# Editing an antibody Fv against 5-hydroxyisourate hydrolase

The target, a bacterial 5-hydroxyisourate hydrolase: MGRLTTHILDTSHGGPAQSVDVRLFAIGDARELVASATTNEDGRTPRPLLDGELMVTGTYELEFDVGAYFRERGVQLAEPAFLGTVVIRFSVTGGENYHVPLLVSPWSYSTYRGS

The starting antibody Fv: VH: EVQLVESGGGLVQPGGSLRLSCAASGFTFSDFDMNWVRQAPGKGLEWVGEILYKASDYTTHYAESVKGRFTISRDDSKNSLYLQMNSLKTEDTAVYYCARIPTNLLLIRILADEPEPWGQGTTVTVSS VL: DIVMTQTPLSLSVTPGQPASISCKSSQSIGEKNLSYLLNWVLQKPGQSPQRLIYEASKRFSGVPDRFSGSGSGTDFTLKISRVEAEDVGVYYCMQLLNYPTFGQGTKLEIK

Predicted structure:
Amino acid sequence: MGRLTTHILDTSHGGPAQSVDVRLFAIGDARELVASATTNEDGRTPRPLLDGELMVTGTYELEFDVGAYFRERGVQLAEPAFLGTVVIRFSVTGGENYHVPLLVSPWSYSTYRGS
Amino acid sequence: EVQLVESGGGLVQPGGSLRLSCAASGFTFSDFDMNWVRQAPGKGLEWVGEILYKASDYTTHYAESVKGRFTISRDDSKNSLYLQMNSLKTEDTAVYYCARIPTNLLLIRILADEPEPWGQGTTVTVSS
Amino acid sequence: DIVMTQTPLSLSVTPGQPASISCKSSQSIGEKNLSYLLNWVLQKPGQSPQRLIYEASKRFSGVPDRFSGSGSGTDFTLKISRVEAEDVGVYYCMQLLNYPTFGQGTKLEIK
């Protein structure tokens, strides 16, 4: 039984990023929105973004609204922000677990396949 | 056809305990997250909590107003959802509904053409 | 928690006339123009809640086309183009972006 999860760490403040809007798109002939969530106090979505039979083999994009997050915390950002919405494209195989975290500051981000 | 039937409501004194049950039929109960929602007399709907299905390790979440006092559990072999209510207060007086409330966009779209099973409710009265 | 605030809390409508119900959230429940996890439900007198609208604007199966939903960000609206007697009840908005929360409800009555 596979699932797709994420976790957002704000590296500029050294803690989880709460209240970041997260969107998941399935990439095929069209870009289709398939999950939406906001991060909780642990910087995680309350539930997996996809799990079970909903997790189909394919290519996906995650969007993270980090510019809005940093502005809400009082960080001064350029207009437009260098990182407004971070987009990560990746592929999954159905039935496998994928954890795709985001480490982010106003000027940089990284991701990796975790466990 | 999809049905949810709550039971176990009644009159209880403040500080007491009560256990509600919800019997599910007409769908694969074990594949879905389940919810409790309550409605105090003359008031609106209030989410009480949820229990996720097996693939999410039966994780539970609770409204702040009941956290620490209420426990949600399920028995997939009996197609049953439970709400254990301890340390009851007069403000817990309500009709309690069990419900399947999908929160994933794909699941919502899939179930948009399917029946939405809300139970009929069971009444809990907490008074001296 | 995301707080949902409905206005009005009570509404009396002459049959055949339109009705409009507002629902505002305490924080955005999506990017601008992307209000995907906002549902509307109706509770008729003496009944359990029943679903009306999902993804802010899409009708569930069996819901008459006189019901329409719109909005984005923090502001959402349910409209009934011509109110019928069977539309009496309490209408709730509900967000699902985090743990579910309901508006206070809007009671619709017929004059």

Binder residues carry HC (heavy chain) or LC (light chain), and unprefixed residues belong to the target. Numbering is sequential along each chain, following no antibody scheme. Every structure and binding outcome here is a computer prediction, not a measurement.

The site includes a strand from E32 to T38, met by CDR-H3 and the LC loops, and a stretch from P46 to L54, met largely by CDR-H2 and CDR-H3. At the start, HC L105 and HC L106 lie against V34 and its neighbors, while HC E50 pairs with R47, HC D57 with R3 and HC R109 with E32. Each mutant is made from, and compared with, the incumbent: the best design so far.

## 1. HC S56→W

The predicted effect of HC S56→W on binding is severely detrimental. The serine hydrogen-bonds to D51, whereas the mutant cannot be placed reliably on the target. Tryptophan may be too bulky for this part of CDR-H2.

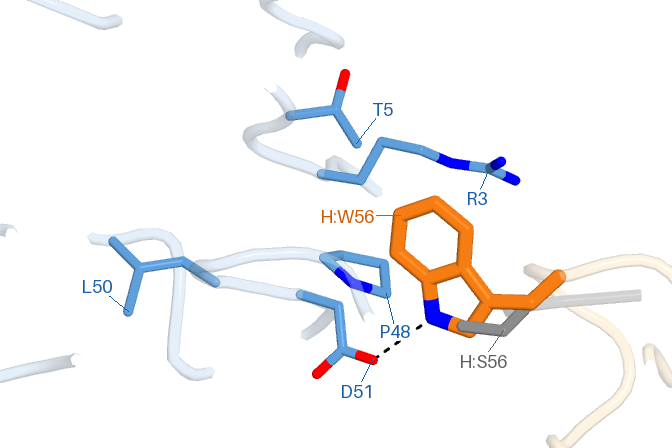
HC S56→W near R3, P48 and D51, with the old side chain gray, the new one orange and target residues blue. Dashes in these pictures mark polar contacts in a single prediction; some don't hold up in repeat predictions, and the text doesn't count them.

## 2. HC L106→N and LC Y36→H

After HC L106→N and LC Y36→H, the binder is expected to show a large loss in affinity. HC L106 rests on V34 and L54, while LC Y36 has no stable contact. The mutant's pose is uncertain; lost hydrophobic packing is a plausible cause, but the edits are not separated.

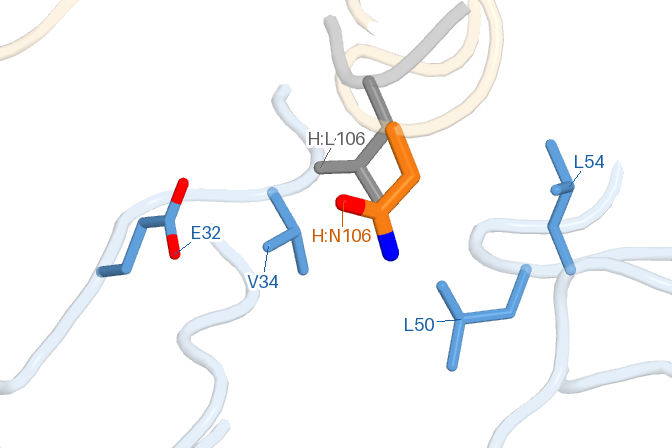
HC L106→N near V34, L50 and L54.

## 3. HC L106→S

For HC L106→S, the model expects binding to fall. Again no dependable pose emerges, but this edit stands alone. It suggests that the nonpolar V34 and L54 are better covered by leucine than by a short, polar side chain.

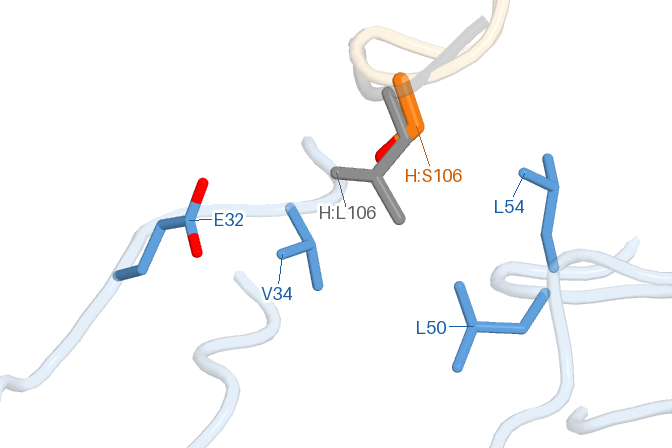
HC L106→S near V34, L50 and L54.

## 4. HC D33→Y and HC Y53→N

With HC D33→Y and HC Y53→N, the binder is predicted to hold the target more firmly, and this mutant becomes the incumbent. HC D33 only grazes R47; the tyrosine lies against R47 and D51 and hydrogen-bonds to the latter. Meanwhile HC 53 gives up its own packing and hydrogen bond with D51, and HC H61 gains a bond to the P46 backbone. One tyrosine seems to take over from another, though neither edit can be credited alone.

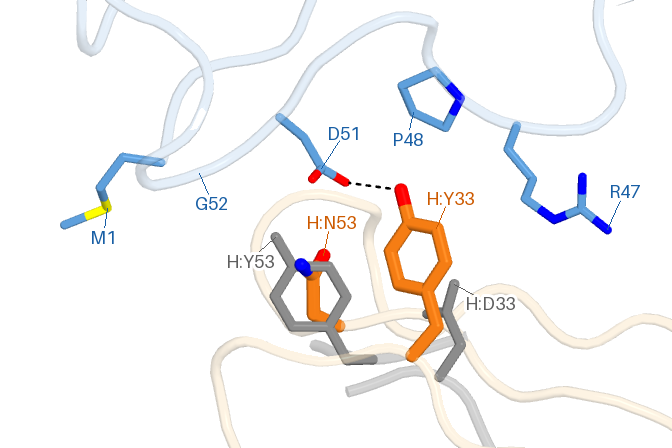
HC D33→Y and HC Y53→N near R47, P48 and D51.

## 5. HC L105→W and HC L106→W

The mutant with HC L105→W and HC L106→W looks, in the model, like a much worse binder than the incumbent. The leucines together cover L33, V34 and A35. Two indole rings may not fit against that strand, but there is no trustworthy pose to confirm it.

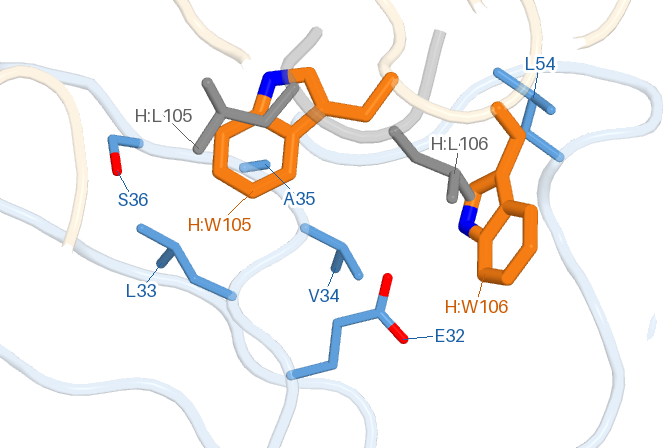
HC L105→W and HC L106→W near L33, V34 and A35.

## 6. HC T103→F and HC L105→Y

The computed effect of HC T103→F and HC L105→Y is about neutral, so neither is kept. HC F103 still contacts R47, and HC Y105 retains the strand packing while adding hydrogen bonds to S36 and the V34 backbone. Losses elsewhere, including the HC S56 bond to D51 and the HC D57 salt bridge to R3, may offset these gains.

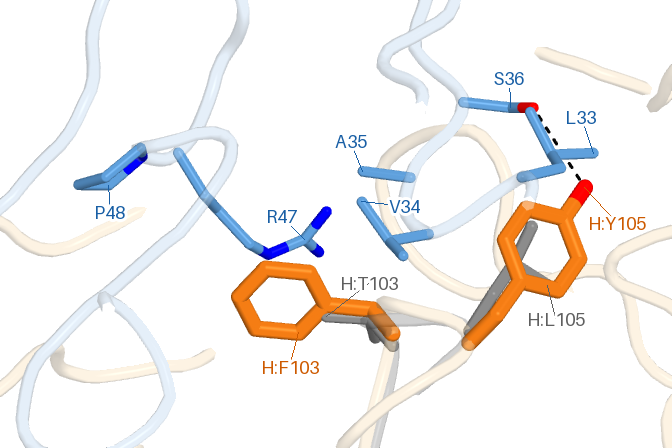
HC T103→F and HC L105→Y near V34, S36 and R47.

## 7. LC E31→K

After LC E31→K, the binder shows a predicted gain in affinity, and the edit is carried forward. The glutamate pairs with R23 but sits near the like-charged D65. Lysine reverses this, bridging to D65 and lying along R23 despite their shared charge. LC L34 also gains contact with F25, so the benefit may involve packing as well as charge.

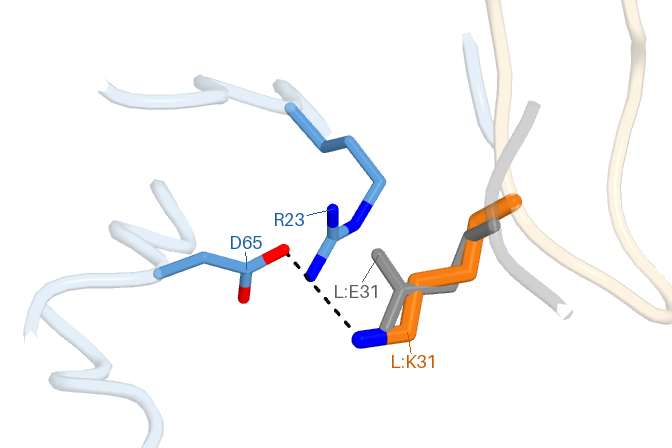
LC E31→K near R23 and D65.

## 8. LC L96→S

For LC L96→S, binding is expected to drop. Both side chains merely brush R47, so direct contacts do not explain it. HC N104 loses its packing on L54, hinting at an indirect effect on CDR-H3.

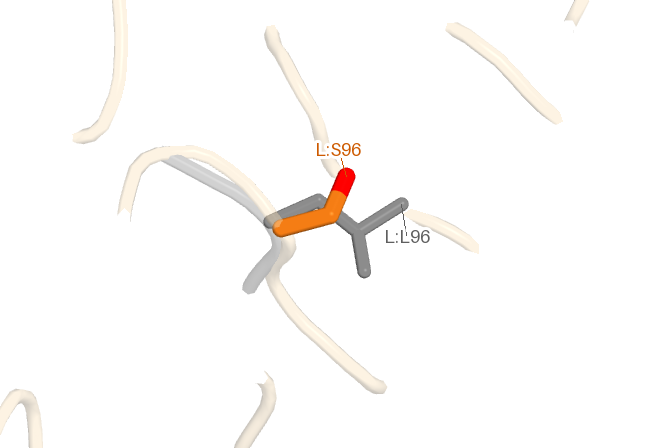
LC L96→S, with no target residue close enough to draw.

## 9. HC R109→Y and LC L34→M

With HC R109→Y and LC L34→M, the modelled binder holds the target far less firmly. Tyrosine loses both the arginine's salt bridge to E32 and its hydrogen bond to the L33 backbone. LC 34 trades F25 for D21, R23, S36 and A37. Losing the charge pair is probably costly, though the LC shift may contribute.

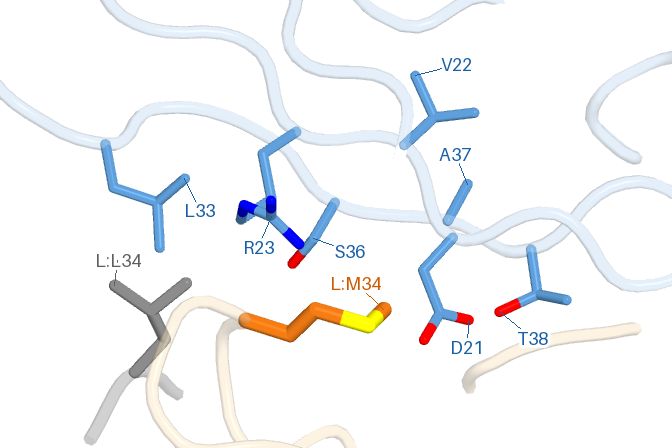
LC L34→M near D21, R23, S36 and A37, with the old binder laid onto the new pose.

## 10. HC L106→M and LC L96→Q

The mutant with HC L106→M and LC L96→Q is predicted to be a far worse binder than the incumbent. Methionine reaches L54 as well as V34, and glutamine stays marginal to R47, so neither shows an obvious local defect. The cost may be indirect: HC S56 leaves P48, and HC R109 loses its bond to the L33 backbone.

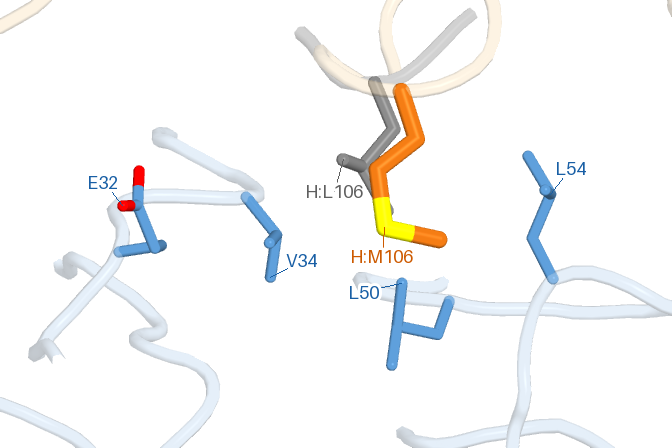
HC L106→M near V34 and L54.

## 11. HC D57→Q and HC L107→I

The predicted effect of HC D57→Q and HC L107→I is roughly neutral, and the incumbent stays. Glutamine forfeits the salt bridge to R3, while isoleucine turns a glancing contact with L54 into packing. The two may cancel, or both may matter little.

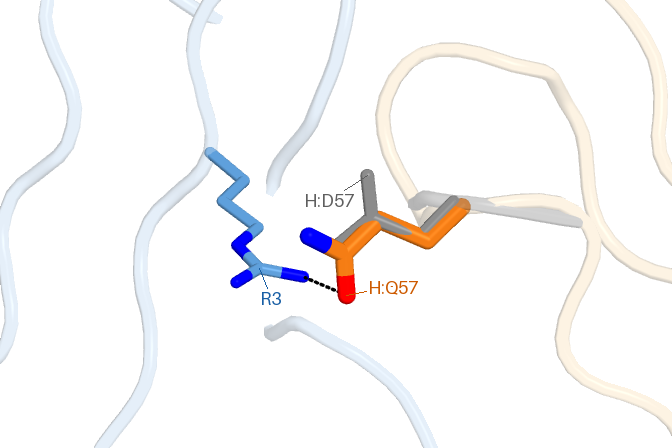
HC D57→Q near R3.

## 12. HC L52→Y and HC N53→S

After HC L52→Y and HC N53→S, the binder shows a steep loss in computed affinity. Tyrosine keeps R47, adds P48 and bonds to the P46 backbone, while serine bonds to D51. However, HC E50 loses packing on R47, HC S56 leaves P48, and HC H61 loses its bond to P46. The new contacts appear to displace more useful ones.

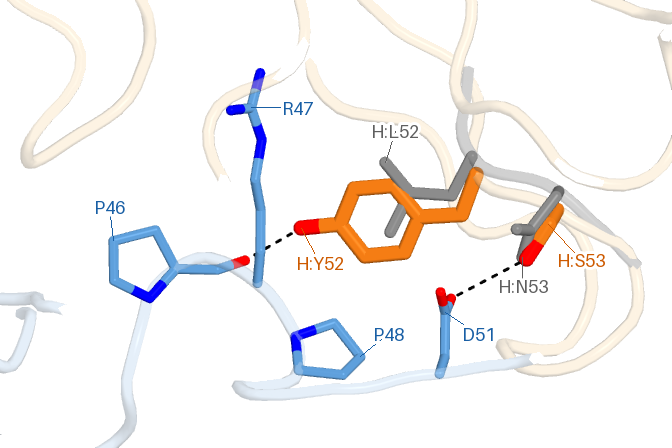
HC L52→Y and HC N53→S near P46, R47, P48 and D51.

## 13. HC S56→G and HC L107→Y

For HC S56→G and HC L107→Y, the model expects binding to weaken. Glycine gives up the serine's packing on P48 and hydrogen bond to D51, and may loosen the loop. Tyrosine settles against L54, apparently without compensating.

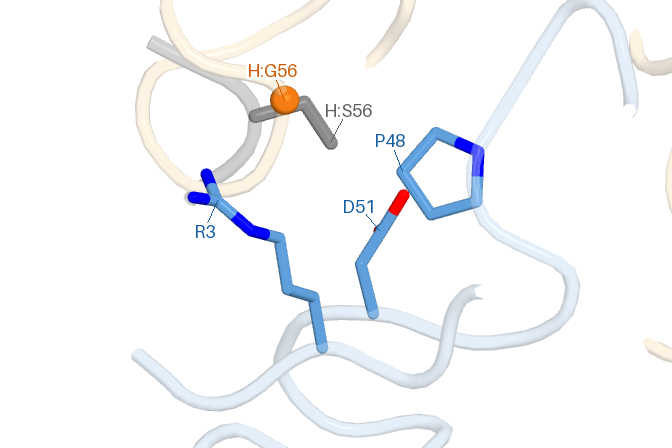
HC S56→G near R3, P48 and D51.

## 14. HC L107→D and LC L37→S

With HC L107→D and LC L37→S, the predicted hold on the target is much weaker. Aspartate puts a charge near the nonpolar L54, and serine loses the leucine's contact with S36. HC N104 also loses its hydrogen bonds to the V34 and L49 backbones. Either edit could be responsible.

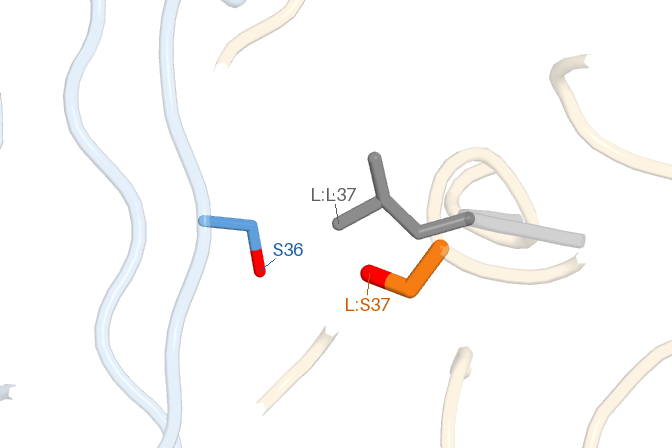
LC L37→S near S36.

## 15. HC D31→K and HC Y33→N

The mutant with HC D31→K and HC Y33→N looks, in the model, like a far better binder, and becomes the incumbent. Lysine replaces a like-charge encounter with E53 by a salt bridge. HC N33 surrenders the tyrosine's contacts and only skims R47, but HC N53 now bonds to D51. Turning repulsion into attraction is an appealing explanation, although it is not tested alone.

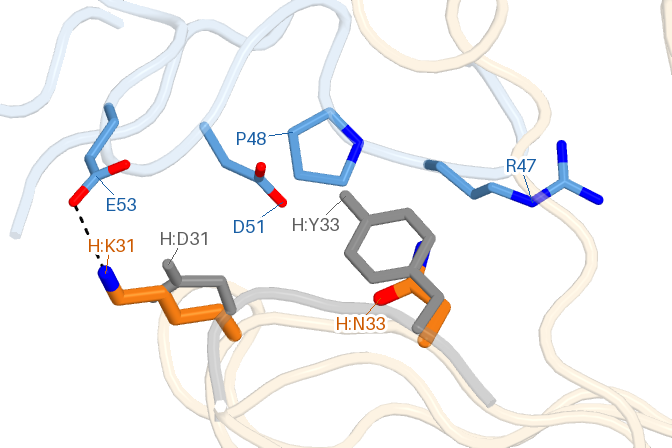
HC D31→K and HC Y33→N near R47, D51 and E53.

## 16. HC S56→M

The computed effect of HC S56→M on binding is strongly detrimental. Methionine contacts P48 as serine does, but HC N53 loses its bond to D51. As with tryptophan, extra bulk may disturb CDR-H2.

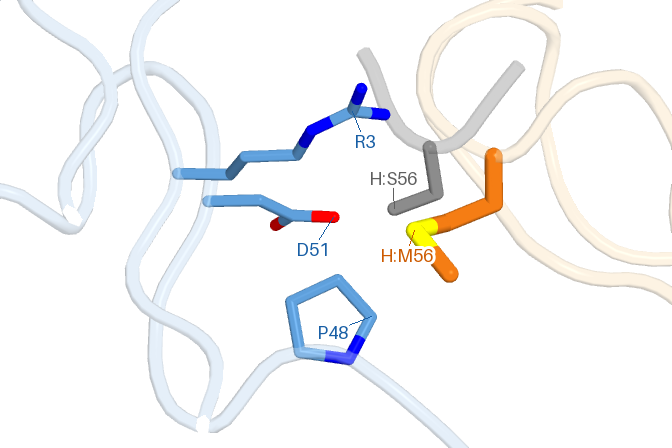
HC S56→M near R3, P48 and D51.

## 17. HC N33→Y and LC L37→Q

After HC N33→Y and LC L37→Q, the binder is expected to lose affinity. Tyrosine recovers its contacts with R47 and D51, and glutamine still meets S36. Yet HC T103 and the LC N98 backbone both lose hydrogen bonds to R47, which may outweigh the recovered contacts.

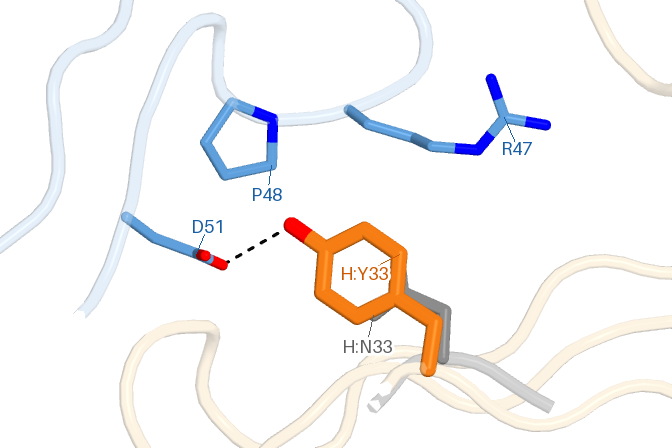
HC N33→Y near R47, P48 and D51.

## The final design and what the target wants

The best design overall is mutant 15: VH: EVQLVESGGGLVQPGGSLRLSCAASGFTFSKFNMNWVRQAPGKGLEWVGEILNKASDYTTHYAESVKGRFTISRDDSKNSLYLQMNSLKTEDTAVYYCARIPTNLLLIRILADEPEPWGQGTTVTVSS VL: DIVMTQTPLSLSVTPGQPASISCKSSQSIGKKNLSYLLNWVLQKPGQSPQRLIYEASKRFSGVPDRFSGSGSGTDFTLKISRVEAEDVGVYYCMQLLNYPTFGQGTKLEIK

Relative to the start it carries HC D31→K, HC D33→N (by way of tyrosine), HC Y53→N and LC E31→K. Its predicted binding is far better, and its interface is modelled with confidence.

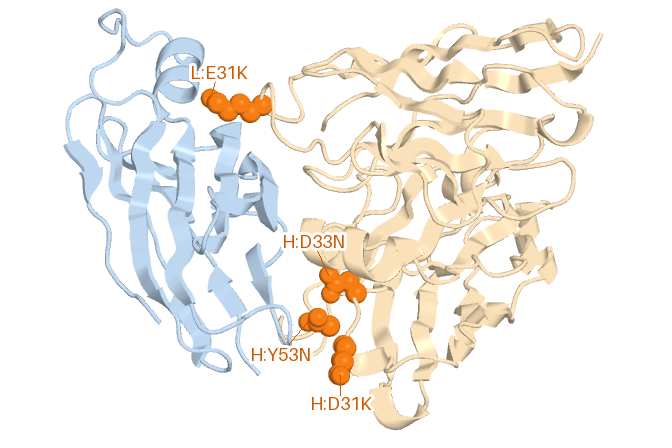
The final complex, with the target pale blue, the binder pale orange and side chains that differ from the start as orange spheres.

The predictions favor leucine-sized hydrophobic side chains over L33, V34, A35 and L54, supplied by HC L105 and HC L106. HC 105 accepts tyrosine in one paired edit, but every mutant that replaces HC L106 fares worse. LC L37 and LC L97 continue the packing along the strand, and LC L96 is best retained despite scarcely reaching the target.

Around that patch, they favor complementary charges: HC K31 for E53, HC E50 for R47 and HC R109 for E32, although none is tested in isolation. The HC D57 bridge to R3 seems more negotiable. Lysine is preferred over glutamate at LC 31, where the final model retains packing on R23 but not the D65 bridge.

Near R47, P48 and D51, the favored design uses compact polar residues: HC N33, HC N53, HC S56 and HC T103. The predictions argue against bulk at HC 56, small polar residues at HC 106, and new contacts made at the expense of those that neighboring residues already provide.